# Shaping a minibinder against a DUF1579 family protein

A strand tryptophan marks this site on a DUF1579 family protein from Burkholderiales, touching the first three residues of an 88-residue minibinder. All structures and binding effects here are computed, and only experiments could confirm them.

Target: MMEANAAKFEKPGTEHRALDIFEGKWITHGTIHAVGGEKAAEMHAVDQYEWLPGGFFMVHHVDARMDGVPAQSIEVIGYDAGRGCYVTRSYDDKGSSAEFTARLEGDNWEIDGEPMRFRGAFKDNAATLSGTWEQLGDGGKWTPWIDIELRKVT

Starting binder: MLLSPLLALRVVAARFMRRGEPREGSETYQRVRILLEHYIRKHGLESNPRANSVMDRVVEVGKTARSDDEAQRRIEAIVDELNRLANQ

Each mutant is compared with the parent sequence, the best design so far. Edited residues always belong to the binder.

## Mutant 1

Q: Ala8, in helix 1, rests on the target's Met116 and Trp145. What does Ala8→Gly do?

A: The mutant ranks lower. Glycine only grazes Trp145, and losing the methyl group probably costs both packing and helix stability.

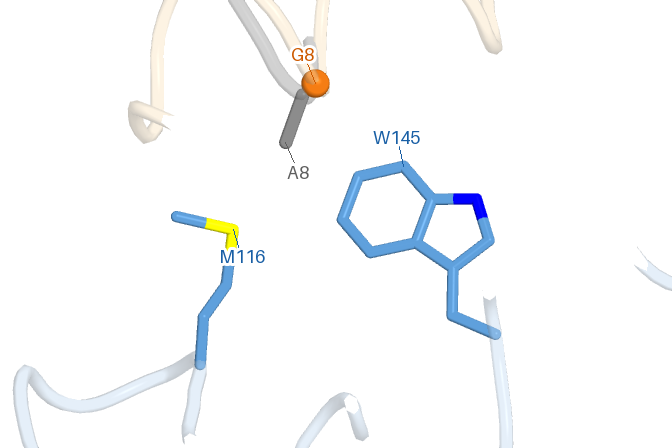
Ala8→Gly beside Met116 and Trp145, with the old side chain gray, the new one orange and target residues blue. Throughout, dashed lines are the polar contacts of just the one model drawn; a bond that most other predictions lack is treated as absent in the text.

## Mutant 2

Q: Met1, in the opening loop, lies against the target's Met43, Met66 and Ile148, while its backbone hydrogen-bonds to Asp47 and Trp133. How does Met1→Phe fare?

A: The modelled interface improves, and Phe1 is carried forward. It keeps those contacts and adds packing against Ala64 and Trp133. A flat ring seems to fill this hydrophobic pocket more fully.

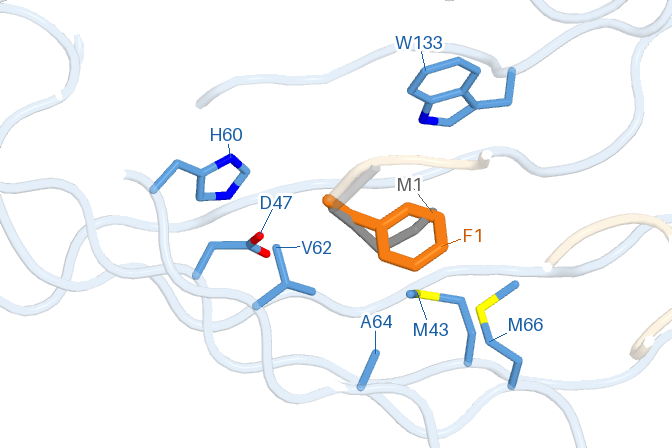
Met1→Phe among the target's Met43, Ala64, Met66 and Trp133.

## Mutant 3

Q: What if Ala8→Leu enlarges the side chain facing the target's Met116 and Trp145?

A: It ranks lower. Leucine reaches the same partners, but the binder's Phe1 loses Trp133 and Ile148. The bulk may displace the opening loop, with alanine best matching the gap.

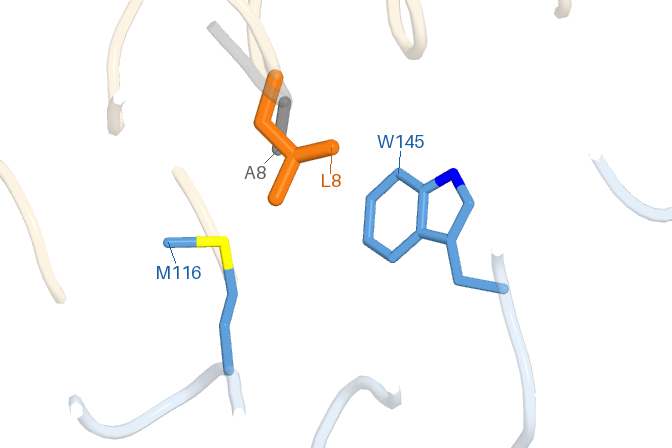
Ala8→Leu beside the target's Met116 and Trp145.

## Mutant 4

Q: Phe1 fills the target's pocket around Met43, Ala64, Met66 and Trp133. What follows from Phe1→Ile?

A: The modelled interface deteriorates. Isoleucine gains Val62 but stops packing against Ala64 and Trp133, suggesting that shape matters as well as hydrophobicity.

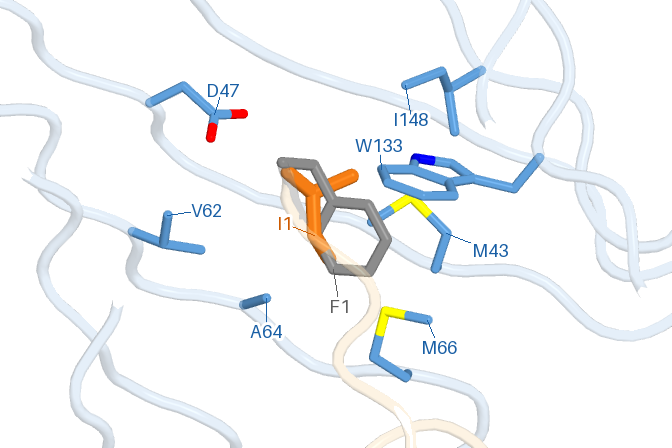
Phe1→Ile among the target's Met43, Val62, Ala64 and Trp133.

## Mutant 5

Q: Leu2 contacts the target's Glu75, Phe100 and Trp133. In helix 1, Leu7 touches its Ala71, and Val11 its Met66, Val69 and Trp145. How does Leu2→Ile + Leu7→Met + Val11→Phe compare?

A: This mutant ranks higher and becomes the parent sequence. Ile2 adds His60, Met7 adds Met66, and Phe11 keeps Met66 while trading its other partners for Ile32 and Asp67. Broader packing is a plausible cause, though no edit can be credited alone.

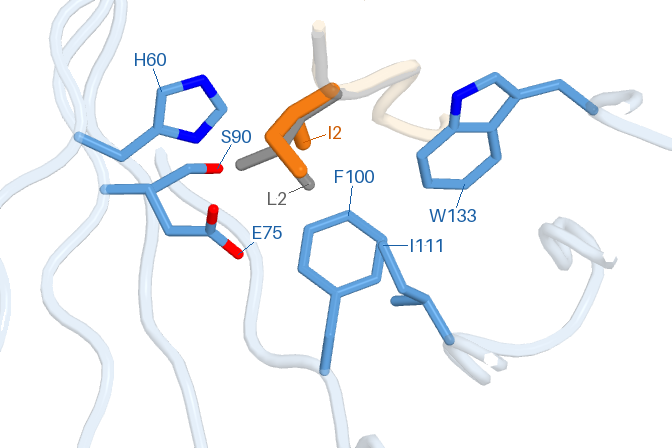
Leu2→Ile near the target's His60, Glu75, Phe100 and Trp133.

## Mutant 6

Q: Phe1 now contacts the target's Met43, Ala64, Met66, Trp133 and Ile146. What happens with Phe1→Trp?

A: The design ranks lower. Tryptophan reaches Ile148 but loses Ala64 and the backbone hydrogen bond to Trp133. The double ring may be too large to seat properly.

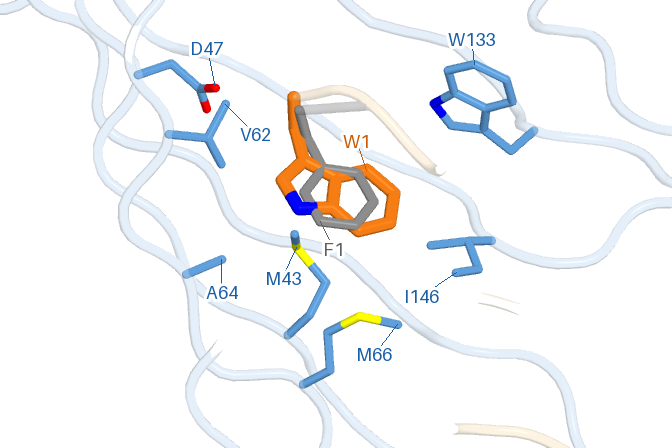
Phe1→Trp among the target's Met43, Asp47, Ala64 and Trp133.

## Mutant 7

Q: Pro5, in helix 1, sits on the target's Pro115 and Met116. Loop residue Arg23 has no lasting contact, and Glu76, in helix 4, grazes the target's Val69 and Lys94. What about Pro5→Ile + Arg23→Glu + Glu76→Asp?

A: The ranking is essentially unchanged, and the parent sequence stays. Ile5 keeps only Pro115, and neither new acid engages the target. The binder's Arg10 loses its salt bridge to Asp92 without evident cost.

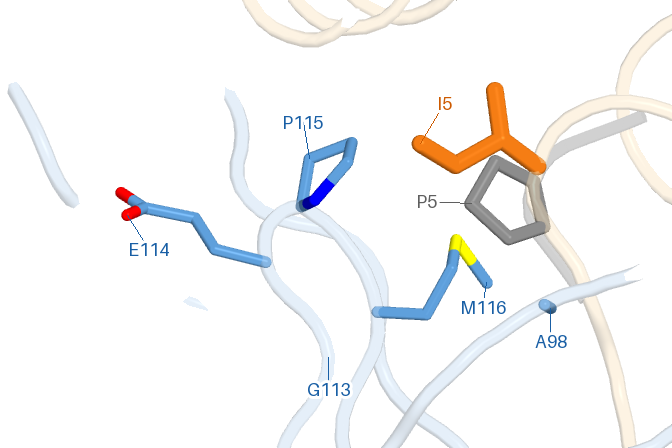
Pro5→Ile beside the target's Pro115 and Met116.

## Mutant 8

Q: Arg10, in helix 1, pairs with the target's Asp92 and leans on Lys94. In helix 2, Gln30 brushes the target's Asp138 and Leu35 touches Gln135. How does Arg10→Gln + Gln30→Glu + Leu35→Ile rank?

A: It ranks lower. Ile35 adds Pro115, but Gln10 cannot form the salt bridge and Glu30 brings negative charge close to Asp138. Either change in charge could contribute.

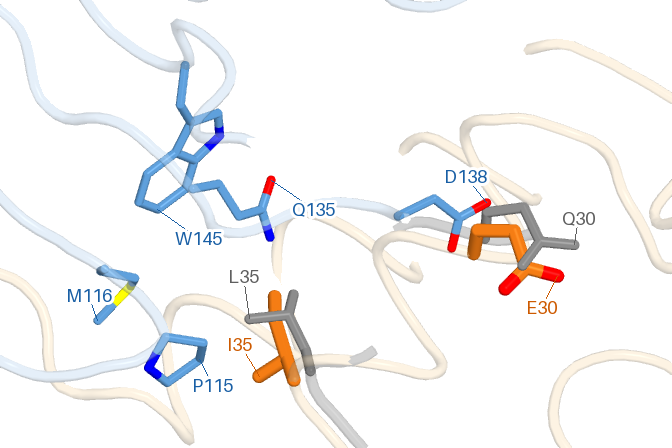
Leu35→Ile and Gln30→Glu near the target's Pro115, Gln135 and Asp138.

## Mutant 9

Q: Arg19, ending helix 1, touches the target's Glu38 and pairs with Asp67. Gly20 just reaches that glutamate, and Glu76 skims the target's Val69 and Lys94. What does Arg19→Lys + Gly20→Asn + Glu76→Gln bring?

A: The modelled interface deteriorates. Asn20 makes only glancing contacts, and Gln76 rests on Lys94. Lys19 loses the Asp67 salt bridge, perhaps through its shorter reach, although its share of the decline is unknown.

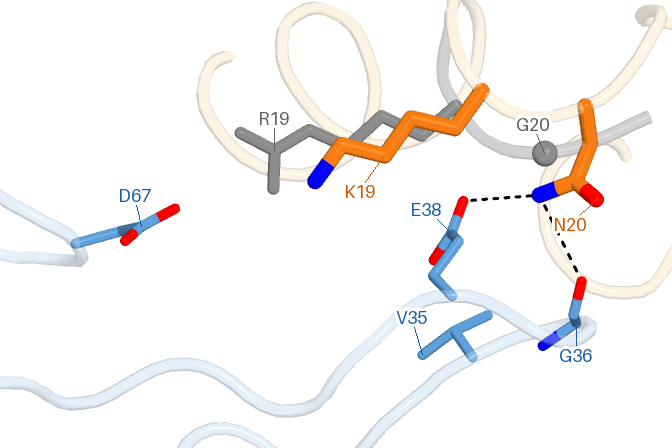
Arg19→Lys and Gly20→Asn near the target's Val35, Glu38 and Asp67.

## Mutant 10

Q: Gly20 lies in a loop, just within reach of the target's Glu38. How does Gly20→Arg fare?

A: The mutant ranks lower. Arginine finds no lasting partner despite the nearby acid. The turn may need glycine's backbone freedom.

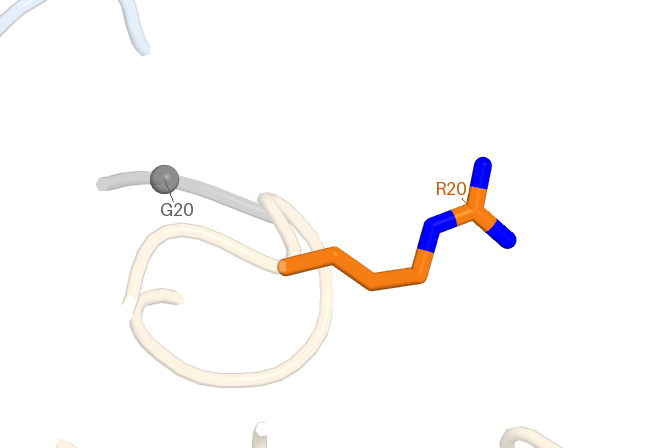
Gly20→Arg, with the old binder laid onto the new pose and no target residue near enough to draw.

## Mutant 11

Q: Loop residue Leu3 contacts the target's Met116, Trp133 and Trp145. Phe16, in helix 1, covers its Val35 and Glu38, and Ile34, in helix 2, meets its Gly137 and Asp138. What comes of Leu3→Tyr + Phe16→Ile + Ile34→Leu?

A: The modelled interface deteriorates sharply. Tyr3 adds Met66, Ile146 and a hydrogen bond to Trp145, and Leu34 keeps the same partners, but Ile16 loses contact. That loss, or crowding by tyrosine, may outweigh the gains.

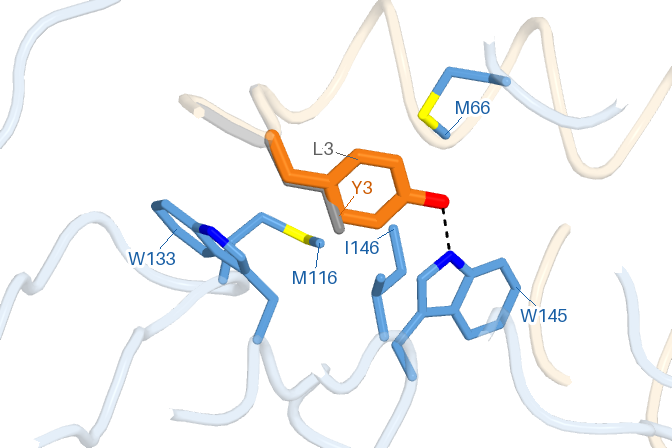
Leu3→Tyr among the target's Met66, Met116, Trp133 and Trp145.

## Mutant 12

Q: Ala14, in helix 1, has no persistent contact with the target. What does Ala14→Leu do?

A: It ranks lower. Leucine makes no lasting contact either, while the binder's Arg10 loses Asp92. The effect is presumably indirect, and the contacts do not explain it.

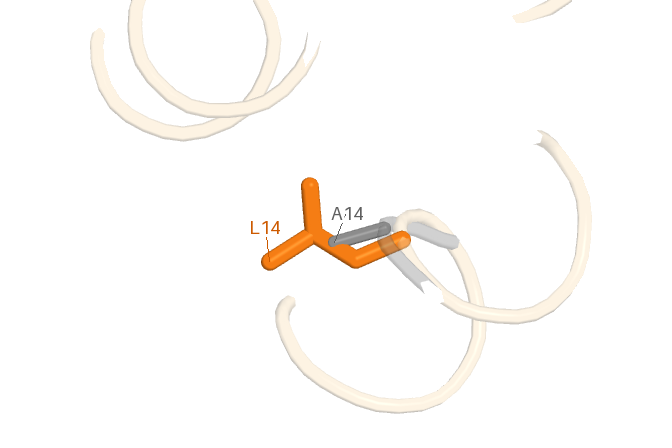
Ala14→Leu, with no target residue near enough to draw.

## Mutant 13

Q: Ile2 touches the target's His60, Glu75, Phe100 and Trp133, Phe11 its Ile32, Met66 and Asp67, and Phe16 its Val35 and Glu38. How does Ile2→Val + Phe11→Leu + Phe16→Trp compare?

A: It ranks below the parent sequence. Val2 loses His60 and Glu75, Leu11 exchanges Met66 and Asp67 for Trp145, and Trp16 loses both partners. Thinner packing across these positions is the likely cause.

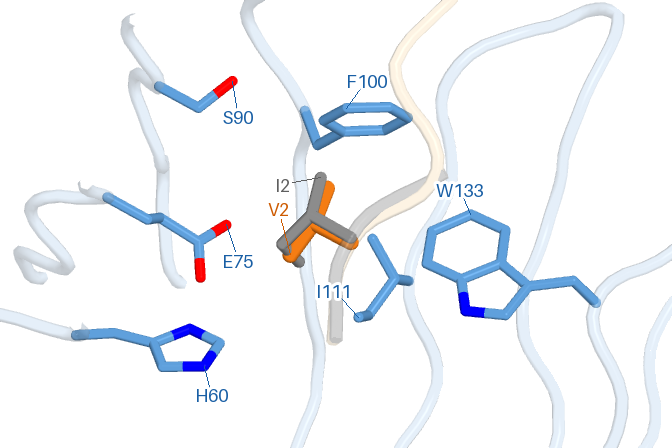
Ile2→Val near the target's His60, Glu75, Phe100 and Trp133.

## Mutant 14

Q: Phe1 occupies the pocket by the target's Met43 and Trp133, and Pro5 meets its Pro115 and Met116. Val32, in helix 2, has no steady partner. What follows from Phe1→Met + Pro5→Ile + Val32→Ile?

A: The mutant ranks far lower. Met1 retains only its backbone hydrogen bonds, Ile5 loses Met116, and Ile32 stays clear of the target. Lost pocket packing is the leading suspect, since Ile5 was tolerated in mutant 7.

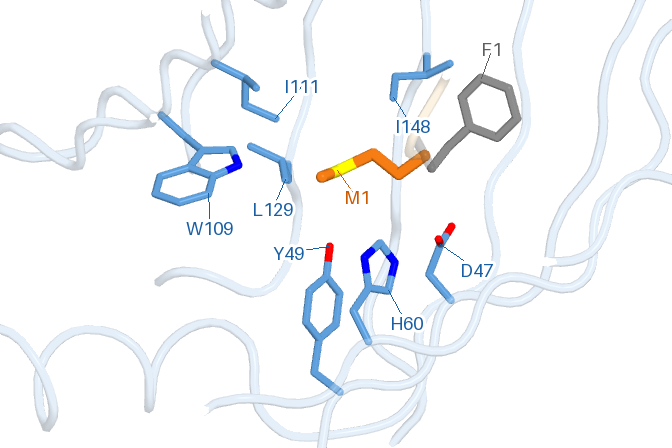
Phe1→Met near the target's Asp47, His60 and Ile148.

## Mutant 15

Q: Val12, in helix 1, lies against the target's Trp145. What happens with Val12→Ser?

A: The modelled interface deteriorates. Serine still touches Trp145, but a small polar group probably covers the ring less well. The binder's Arg15 also loses its salt bridge to Asp67.

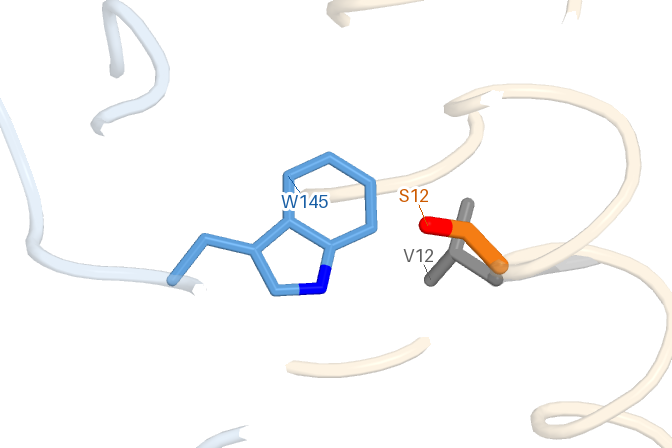
Val12→Ser beside the target's Trp145.

## Mutant 16

Q: Phe16 covers the target's Val35 and Glu38. In helix 2, Thr28 grazes that valine and Leu35 meets the target's Gln135. How does Phe16→Ile + Thr28→Val + Leu35→Tyr rank?

A: It ranks much lower. Val28 packs against Val35, and Tyr35 adds Pro115, Met116 and a hydrogen bond to Gln135, yet Ile16 loses contact again. Sharing Ile16 with mutant 11 makes that edit suspect, though it is never tested alone.

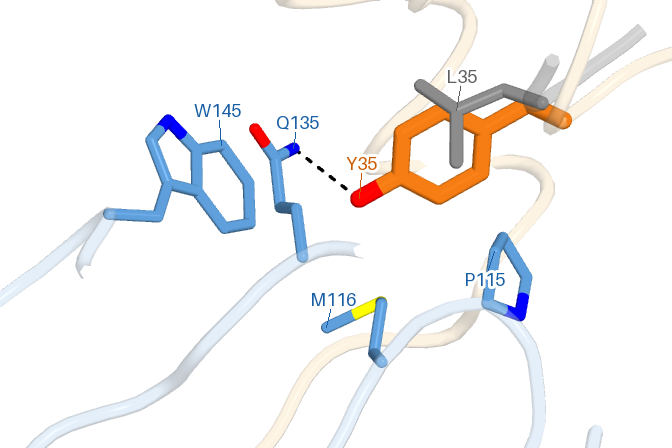
Leu35→Tyr near the target's Pro115, Met116 and Gln135.

## Mutant 17

Q: Leu3 nestles among the target's Met116, Trp133 and Trp145. His38, in helix 2, touches its Glu114 and Pro115, and Glu76 skims its Val69 and Lys94. What about Leu3→Ser + His38→Tyr + Glu76→Leu?

A: The design ranks lower. Ser3 hydrogen-bonds to Trp145 but loses Met116, Tyr38 bonds to the Glu114 backbone, and Leu76 finds no partner. The new hydrogen bonds may not repay the lost hydrophobic packing.

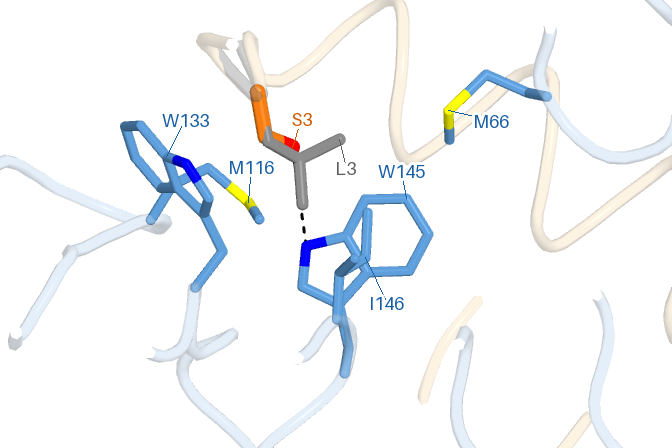
Leu3→Ser among the target's Met116, Trp133 and Trp145.

## Mutant 18

Q: Along helix 1, Leu6 touches the target's Ser96, Arg10 pairs with its Asp92, and Arg15 with its Asp67. What does Leu6→Arg + Arg10→His + Arg15→Ala do?

A: The modelled interface deteriorates greatly. Arg6 takes over the Asp92 salt bridge, but His10 loses contact and Ala15 only brushes Glu38. The new pairing apparently cannot offset the combined losses.

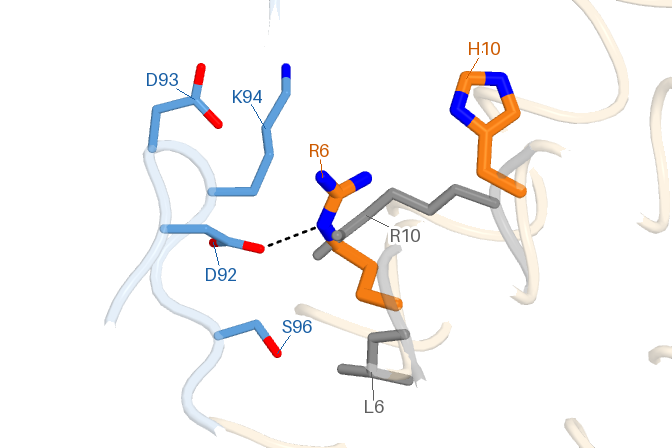
Leu6→Arg and Arg10→His near the target's Asp92, Lys94 and Ser96.

## What the target wants

The best design is mutant 5, carrying Met1→Phe + Leu2→Ile + Leu7→Met + Val11→Phe. It ranks far higher than the start, and its interface is predicted with confidence.

Final binder: FILSPLMALRFVAARFMRRGEPREGSETYQRVRILLEHYIRKHGLESNPRANSVMDRVVEVGKTARSDDEAQRRIEAIVDELNRLANQ

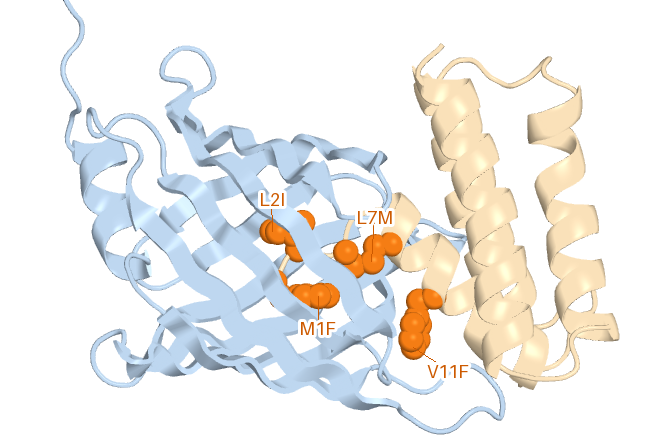
The final complex, with the target pale blue, the binder pale orange and side chains that differ from the start as orange spheres.

The predictions favor a closely fitted hydrophobic tip and first helix. Single edits give the clearest evidence: phenylalanine at binder position 1 for the pocket by the target's Met43 and Trp133, alanine at 8 and valine at 12 against its Trp145, and the small Ala14 and Gly20 left alone.

Grouped edits give more tentative support to the binder's Ile2, Leu3, Met7, Phe11 and Phe16 for packing, and to its Arg15 and Arg19 facing the target's Asp67. Arg10 suits the target's Asp92, although that salt bridge can vanish with little change in rank.

The models argue against a larger ring or branched chain at position 1, shrinking or enlarging Ala8, serine at 12, and probably an acid beside the target's Asp138. They also discourage giving up established packing for extra hydrogen bonds.